The target was an anti-sigma factor antagonist from Streptomyces, and the sequence used may represent one domain of the protein.

Target sequence: MHPEFHIRHHDERDWTVIEIRGEVDVHTVPRIREDLGKKIQAGRHRLIVDLTDTTFMDSTGLGLLVSVHKRIRARAGALRLVIVNPDIRQIFTITSLDQIFPIYGSTQAALA

The site was almost entirely helical and lay mainly on two stretches of the target, S59 to R71 and Q90 to I100, with S96 in a loop. The binder was a nanobody (VHH), examined as a ranked series of variants.

Starting sequence: EVQLVESGGGLVQPGGSLRLSCAASGFTISDAVMSWVRQAPGKGLEWIGRIFPSGSTDYNPSLKSLVTISRDNSKNTLYLQMNSLRAEDTATYYCARAFDVDDLDLDTGDGLKLYWGQGTTVTVSS

Predicted structure:
């Protein structure tokens, strides 16, 4: 059984937390890009992307995160990731994107 | 064209050692972060370690006592030395090149491309 894809968000302090469940790929990235883009345009430049329930990520998903990082950096903001699944975390290690993104084991850690 | 070709796999006895090679073309390996990964039959990918342009290395903590990553820049070749091999080390081994995020063209809609080879198979068996 495949998990259903959906995005949830809420604010915590001055951070906007975006929770992504399911697969992050060519089929879902456009919706994720739209949601994050709206938050950035609305002035939310401190983002936590919570991938705890993300089951799959490919190069399209990685490209999205790099694009968001560049947009956030241009606005003197911050982008943090929450990754628990070791298969997902390995993607960032293999690509060395863990050298670019701060990665945390929980939302509580990312908020600190 | 970026190309990575792994070699050196084969059958090895438990407790044995093996050195794998990864020949790179289309780029200079000392300019990139290079990784080794493996995939055991029926299992997911497991990151082994990486070597940075500086020559510094970083290893999966569960494997760091058993593996050493090195390179020969004059041959544009990456190596993985494996020692004290166990049956659980049976897998296909791949080398991979990390992305250079400053060179990415995200305006075309293309995703990030991960470059890696065809793999070389290591079987640890009596």
């Amino acid at each position: 059984m495949h998990p259903e894809f959906h995005i949830r968000h809420h604010d915590e302090r001055d951070w906007t937390v975006i929770e992504i469940r399911g697969e992050v790929d060519v089929h879902t990235v456009p919706r994720i890009r739209e949601d994050l883009g709206k938050k950035i345009q609305a002035g939310r430049h401190r983002l936590i992307v919570d991938l705890t329930d993300t089951t799959f990520m490919d190069s399209t998903g990685l490209g999205l995160l790099v694009s968001v990082h560049k947009r956030i950096r241009a606005r003197a903001g911050a982008l943090r990731l929450v990754i628990v699944n070791p298969d997902i975390r390995q993607i960032f290690t293999i690509t060395s994107l863990d050298q670019i993104f701060p990665i945390y084991g929980s939302t509580q850690a990312a908020l600190a | 064209e970026v190309q990575l070709v792994e070699s050196g796999g084969g059958l090895v006895q438990p407790g044995g050692s093996l050195r794998l090679s990864c020949a790179a073309s289309g780029f200079t390996i000392s300019d990139a972060v290079m990784s080794w990964v493996r995939q055991a039959p029926g299992k997911g990918l497991e990151w082994i370690g990486r070597i940075f342009p500086s020559g510094s290395t970083d290893y999966n903590p569960s494997l760091k006592s058993l593996v050493t990553i090195s390179r020969d820049n004059s041959k544009n070749t990456l190596y993985l030395q494996m020692n004290s091999l166990r049956a659980e080390d049976t897998a296909t081994y791949y080398c991979a090149r990390a992305f250079d995020v400053d060179d990415l063209d995200l305006d075309t809609g293309d995703g990030l491309k991960l470059y890696w080879g065809q793999g070389t198979t290591v079987t640890v068996s009596s």

Nothing was tested at the bench, and all structures and effects on binding were model predictions. Residues are numbered sequentially along each chain rather than by an antibody scheme. Each trial was made from, and compared with, the best design up to that point, called the parent sequence.

In the starting complex, the binder's framework residues V37, L45 and W47 lay against target Q90, T93 and I94. Its first two binding loops, CDR1 and CDR2, met the target between T93 and Q99, while the long CDR3 reached across both stretches.

## Trial 1

Changing S to D at position 35 (CDR1) and A to G at position 98 (CDR3) made predicted binding much weaker. Binder S35 had hydrogen-bonded to the backbone of target I94, and A98 had rested against target T95. The variant could not be placed reliably. A partly buried charge or the loss of a supporting methyl group may have been responsible.

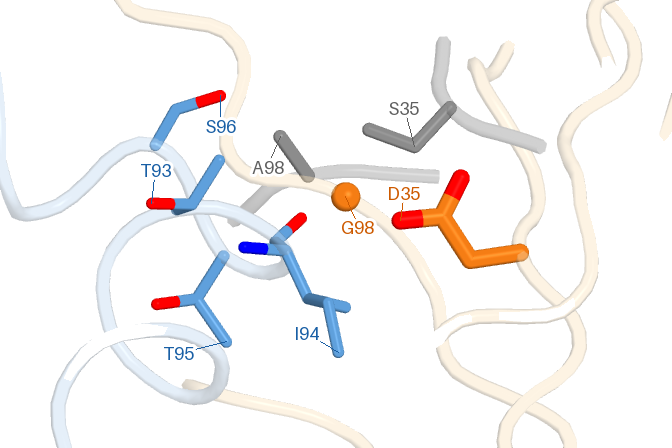
S to D at position 35 and A to G at position 98 beside target T93 to S96, with old side chains gray, new ones orange and target residues blue. Throughout, dashed lines are the polar contacts of just the one model drawn; a bond that most other predictions lack is treated as absent in the text.

## Trial 2

With V to P at position 101 and L to D at position 106, both in CDR3, predicted binding was essentially unchanged. Proline kept valine's contact with target I100 but lost the packing against V66 and the backbone hydrogen bond to K70. Aspartate only grazed target K70, whereas leucine had covered G63 and S67. The contacts did not explain this tolerance, and neither change was kept.

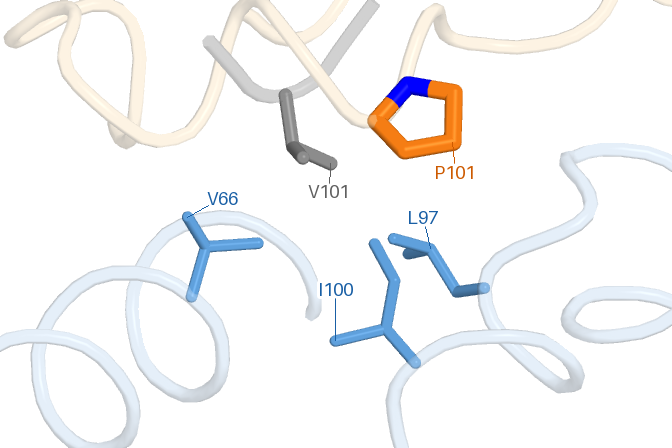
V to P at position 101, with target V66, L97 and I100.

## Trial 3

The CDR3 changes L to I at position 106 and G to P at position 111 gave stronger predicted binding. Residue 106 moved from target G63 and S67 to S67 and K70. Proline settled against target S59, which glycine had only brushed, and may also have stiffened the loop. Binder F99 and L112 lost their packing against target T95 and G63, respectively. Both changes were carried forward, their separate contributions unresolved.

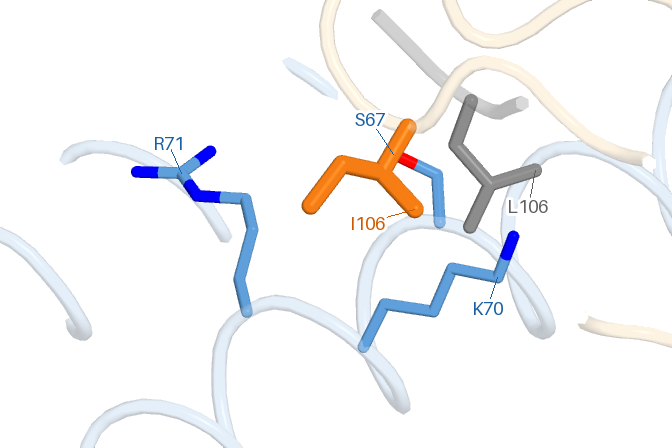
L to I at position 106, with target S67, K70 and R71 and the old binder overlaid on the new pose.

## Trial 4

Changing F to P at position 99 in CDR3 strengthened predicted binding. A backbone-to-backbone hydrogen bond with target T95 gave way to packing against the same residue. Binder L112 also gained contact with target V66 and L97 while losing its packing against S59. Proline may have shaped the loop so that this leucine fitted the hydrophobic surface better. The variant became the parent sequence.

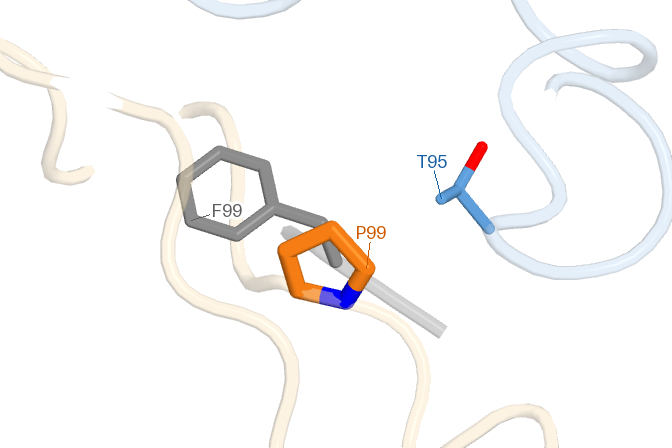
F to P at position 99, with target T95.

## Trial 5

When V to I at position 101 was combined with L to Y at position 104 in CDR3, predicted binding was stronger. Isoleucine kept valine's contacts with target V66, I100 and K70. Tyrosine preserved leucine's contacts, adding packing against target S67 and a hydrogen bond to the backbone of G63. The larger side chains may have covered the helical surface more fully, and both were carried forward.

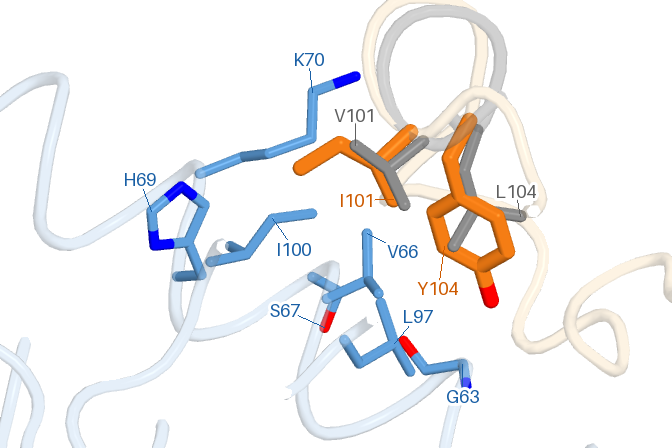
V to I at position 101 and L to Y at position 104, with target G63, V66, S67, K70 and I100.

## Trial 6

Y to L at position 104, together with P to D at position 111, weakened predicted binding. Leucine lacked tyrosine's hydrogen bond to target G63 and its contact with S67. Aspartate exchanged proline's packing against target S59 for a hydrogen bond to T60, which apparently did not offset the losses. The parent sequence was retained.

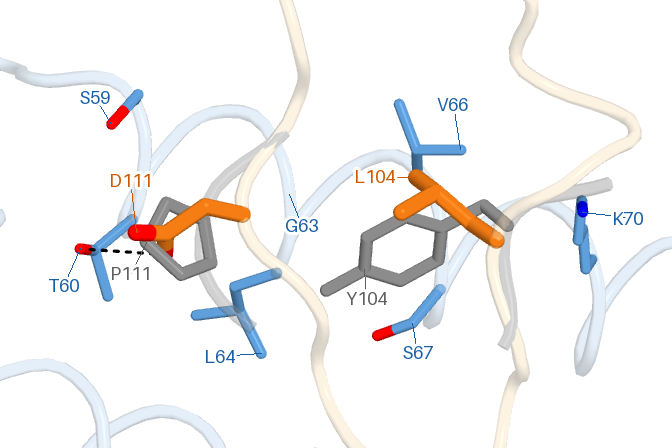
Y to L at position 104 and P to D at position 111, with target S59, T60, G63 and S67.

## Trial 7

After a single CDR3 change, D to A at position 110, predicted binding was much weaker. Aspartate had only skimmed target G63, and alanine made no stable contact. The pose nevertheless shifted: binder I101 and Y104 gained packing, but V37, L45 and R50 lost interactions with target I94, Q90 and S96, respectively. Direct contacts did not explain so large an effect, suggesting that D110 supported the loop's conformation.

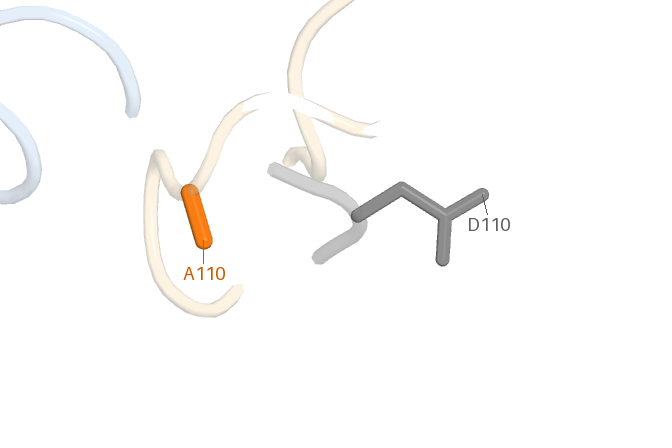
D to A at position 110, with the old binder overlaid on the new pose.

## Trial 8

Pairing R to T at position 50 (CDR2) with L to S at position 114 (CDR3) left predicted binding much weaker, with no dependable pose. Binder R50 had hydrogen-bonded to target S96 and the T93 backbone, formed a salt bridge with D98 and lain against Q99. Threonine lacked the reach and charge for that role. Binder L114 had been marginal to the interface but may have supported CDR3.

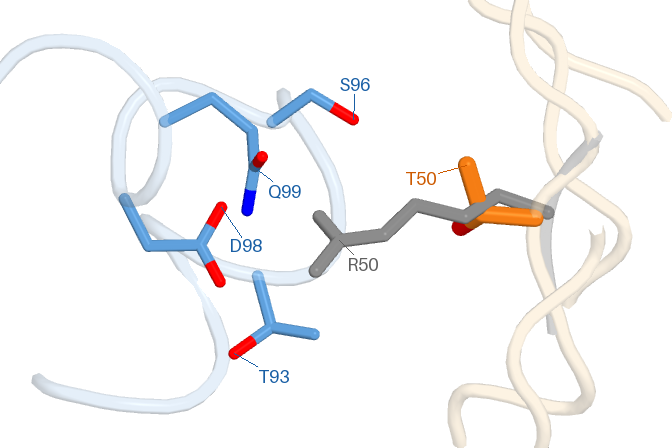
R to T at position 50, overlaid on the parent pose, with target T93, S96, D98 and Q99.

## Trial 9

A to H at position 98 and L to N at position 114 produced much weaker predicted binding. The original residues, near the two ends of CDR3, had both touched target T95 only lightly, and the variant had no reliable placement. Added bulk at 98 or added polarity at 114 could have disturbed the base of the loop.

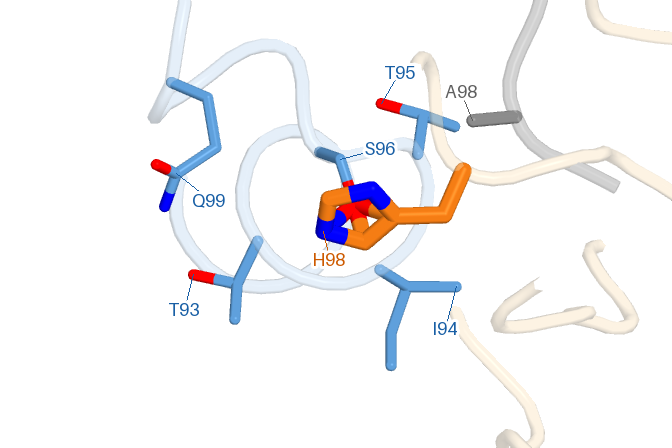
A to H at position 98, with target T93 to S96 and Q99.

## Trial 10

Changing Y to I at position 104 left predicted binding about the same. Isoleucine lost the interactions with target G63 but kept the packing against V66 and S67 and the backbone hydrogen bond to K70. Nearby contacts rearranged, including a new backbone hydrogen bond from binder T108 to target R33. Tyrosine's bond to target G63 thus appeared dispensable, although the parent sequence stayed in place.

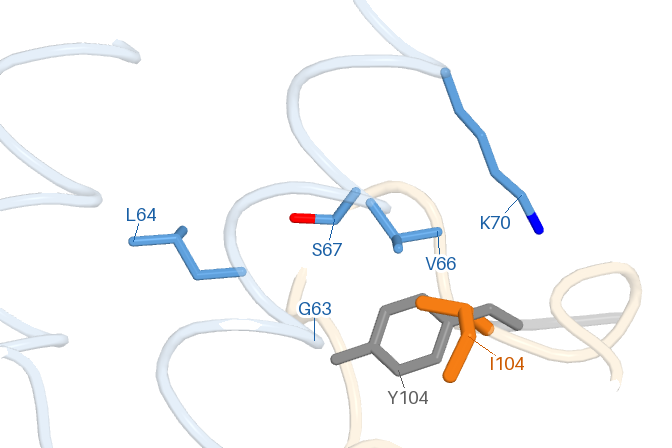
Y to I at position 104, with target G63, V66, S67 and K70.

## Trial 11

With S to K at position 35 and R to I at position 50, predicted binding became much weaker, and the complex could not be modelled with confidence. Isoleucine had no means of reproducing arginine's polar bonds to target T93, S96 and D98. Lysine may also have crowded target I94 and S96, which the small serine had just reached.

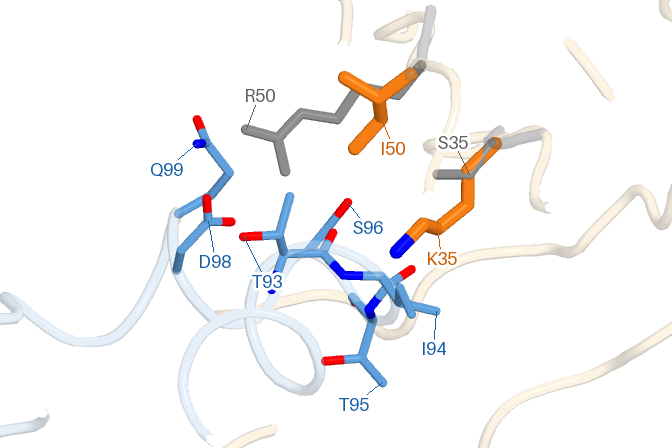
S to K at position 35 and R to I at position 50, overlaid on the parent pose, with target T93 to S96, D98 and Q99.

## Trial 12

R to K at position 50 and I to V at position 101 together weakened predicted binding. Lysine kept the hydrogen bonds and the salt bridge to target D98 but lost the packing against Q99, while valine contacted the same residues as isoleucine. Either smaller side chain may have fitted less closely.

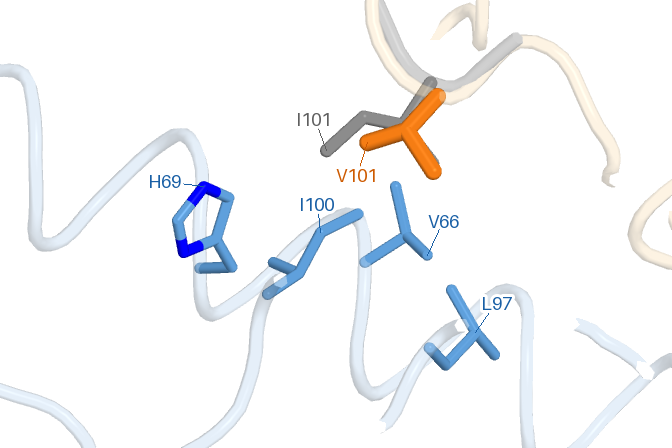
I to V at position 101, with target V66, H69, L97 and I100.

## Trial 13

On its own, R to Q at position 50 gave weaker predicted binding. Glutamine kept the hydrogen bond to target S96 but none of the interactions with T93, D98 or Q99. Binder S35 gained a hydrogen bond to target S96, and binder W47 lost its backbone bond to target Q90. This isolated change supported a role for arginine's length and charge.

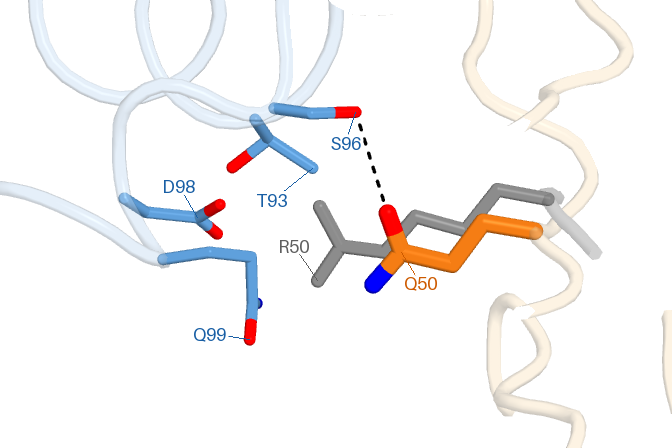
R to Q at position 50, with target T93, S96, D98 and Q99.

## Trial 14

For D to Y at position 110 with L to T at position 112, predicted binding was much weaker, and no trustworthy pose emerged. Binder L112 had shared a backbone hydrogen bond with target S59 and nestled against L62, V66 and L97. Threonine was probably too short and polar for that patch, although trial 7 showed that replacing binder D110 alone could be very costly.

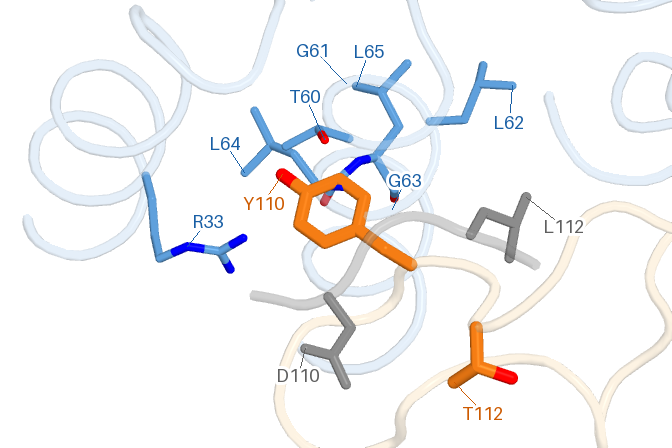
D to Y at position 110 and L to T at position 112, overlaid on the parent pose, with target R33 and T60 to L65.

## Trial 15

Changing Y to Q at position 104 and P to N at position 111 weakened predicted binding. Glutamine retained only the backbone hydrogen bond to target K70, and asparagine bonded to target T60 instead of resting on S59. New salt bridges joined binder D102 to target R73 and binder D110 to target R33, but apparently could not replace the lost nonpolar contact.

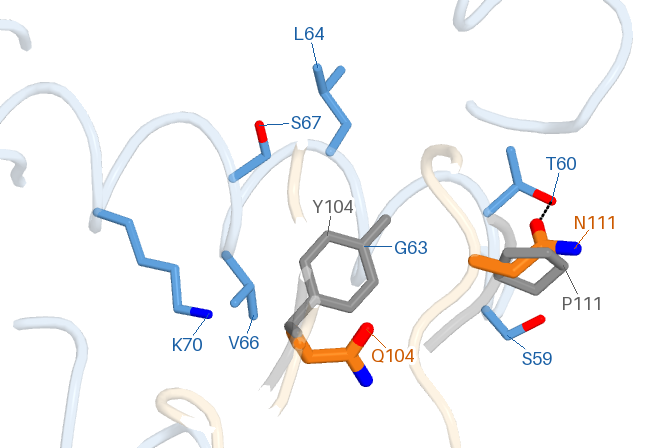
Y to Q at position 104 and P to N at position 111, with target S59, T60, V66 and K70.

## Trial 16

A to N at position 98 and P to D at position 99 resulted in weaker predicted binding. Asparagine sat more fully against target S96 than alanine had, but aspartate lost proline's contact with target T95 and found no steady partner. Removing the proline ring may also have loosened CDR3.

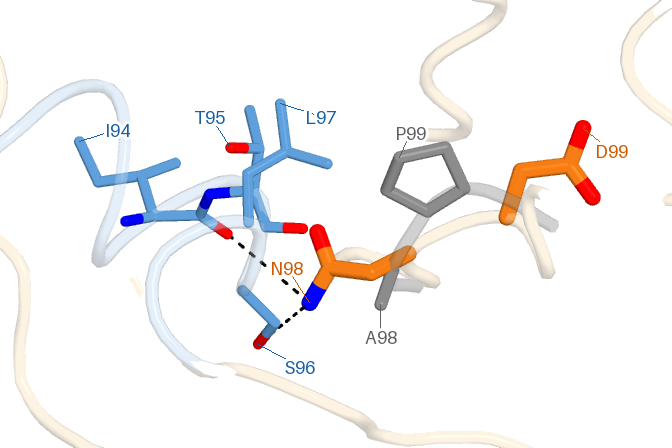
A to N at position 98 and P to D at position 99, with target I94 to L97.

## Trial 17

When R to T at position 50 accompanied D to T at position 103 (CDR3), predicted binding was weaker. Arginine's network shrank to a glancing contact with target S96, while residue 103 remained at the edge of target K70. Binder D107 gained a salt bridge to target R33, but binder L112 left target V66 and L97. The loss was milder than in trial 8, suggesting that the change at 114 had contributed there.

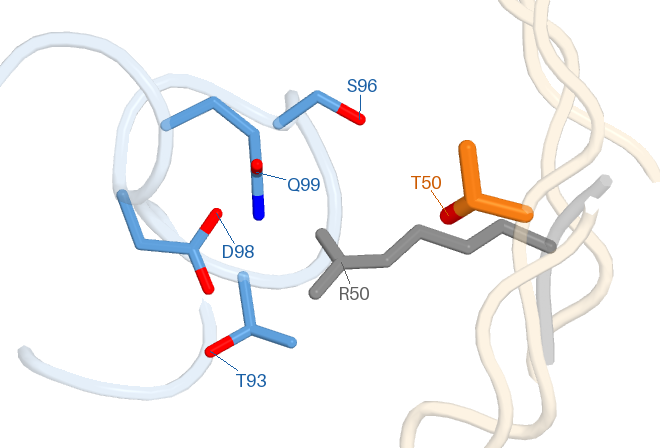
R to T at position 50, with target T93, S96, D98 and Q99.

## Trial 18

The combination of D to S at position 110 and P to N at position 111 made predicted binding weaker. Serine had no lasting target contact, and asparagine again traded packing against target S59 for a hydrogen bond to T60. Binder D102 and L112 lost their backbone hydrogen bonds to target K70 and S59, respectively, consistent with a less well seated loop.

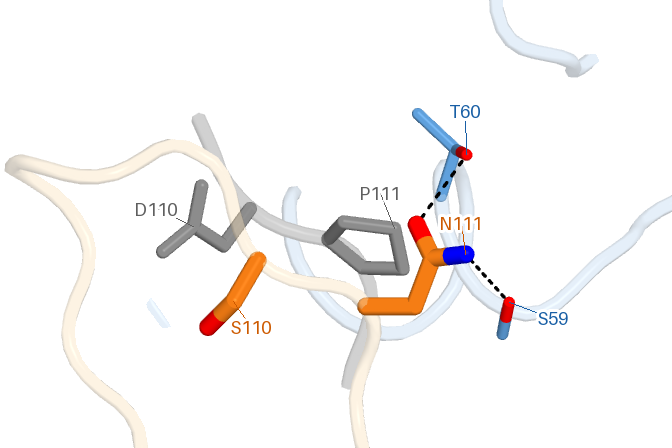
D to S at position 110 and P to N at position 111, with target S59 and T60.

## Trial 19

With Y to V at position 104 and P to G at position 111, predicted binding was comparable to that of the parent sequence. Valine kept contact with target V66 and the backbone bond to K70, whereas glycine had no steady partner. Binder L112 lost its backbone bond to target S59, and binder T108 gained one to target R33. Such rearrangements may have balanced out, and neither change was kept.

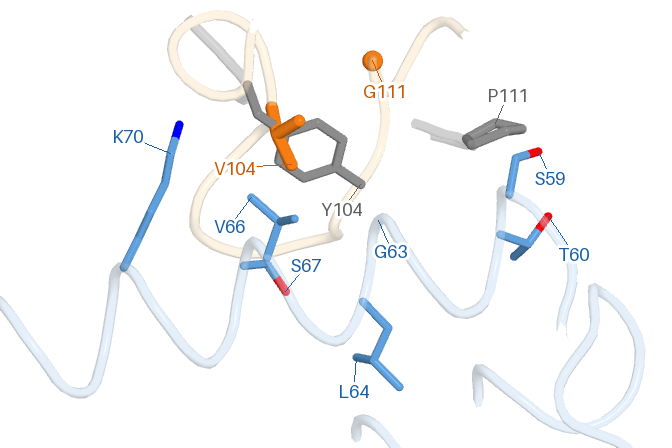
Y to V at position 104 and P to G at position 111, with target S59, T60, V66 and K70.

## Final design and target preferences

The best design was the variant from trial 5, whose predicted binding was much stronger than that of the start and whose interface was modelled with confidence. All its changes lay in CDR3: F to P at position 99, V to I at 101, L to Y at 104, L to I at 106 and G to P at 111.

Final sequence: EVQLVESGGGLVQPGGSLRLSCAASGFTISDAVMSWVRQAPGKGLEWIGRIFPSGSTDYNPSLKSLVTISRDNSKNTLYLQMNSLRAEDTATYYCARAPDIDDYDIDTGDPLKLYWGQGTTVTVSS

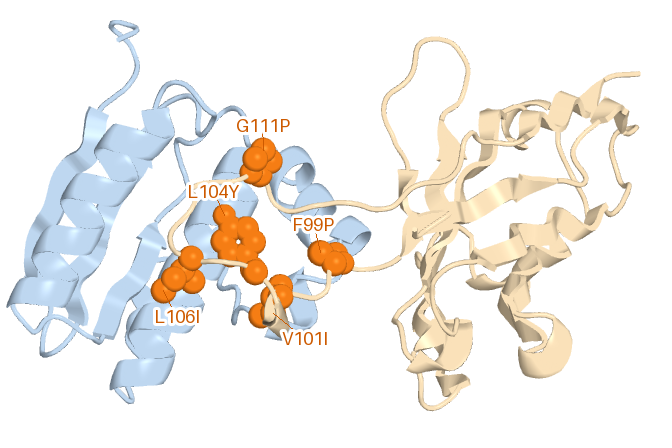
The final complex, with the target pale blue, the binder pale orange and side chains that differ from the start as orange spheres.

The predictions favored a binder that combined a polar anchor with broad nonpolar packing. The anchor was R50, whose long, positive side chain engaged target T93, S96, D98 and Q99. Beside it, framework V37, L45, W47 and W116 gathered around target I94. In CDR3, the favored arrangement placed P99 against target T95, I101 against target V66 and I100, I106 along target S67, K70 and R71, and L112 on target L62, V66 and L97. Position 104 accepted tyrosine or a branched hydrophobic residue over target V66. Proline at 111 fitted against target S59, though glycine was tolerated alongside valine at 104.

The predictions disfavored replacing binder R50 or D110, even though the latter scarcely contacted the target. They also went against charged residues at binder position 35, replacement of A98, and polar residues at 99, 111, 112 and 114, although that evidence came only from paired changes. Extra hydrogen bonds or salt bridges did not improve predicted binding where they came at the expense of packing.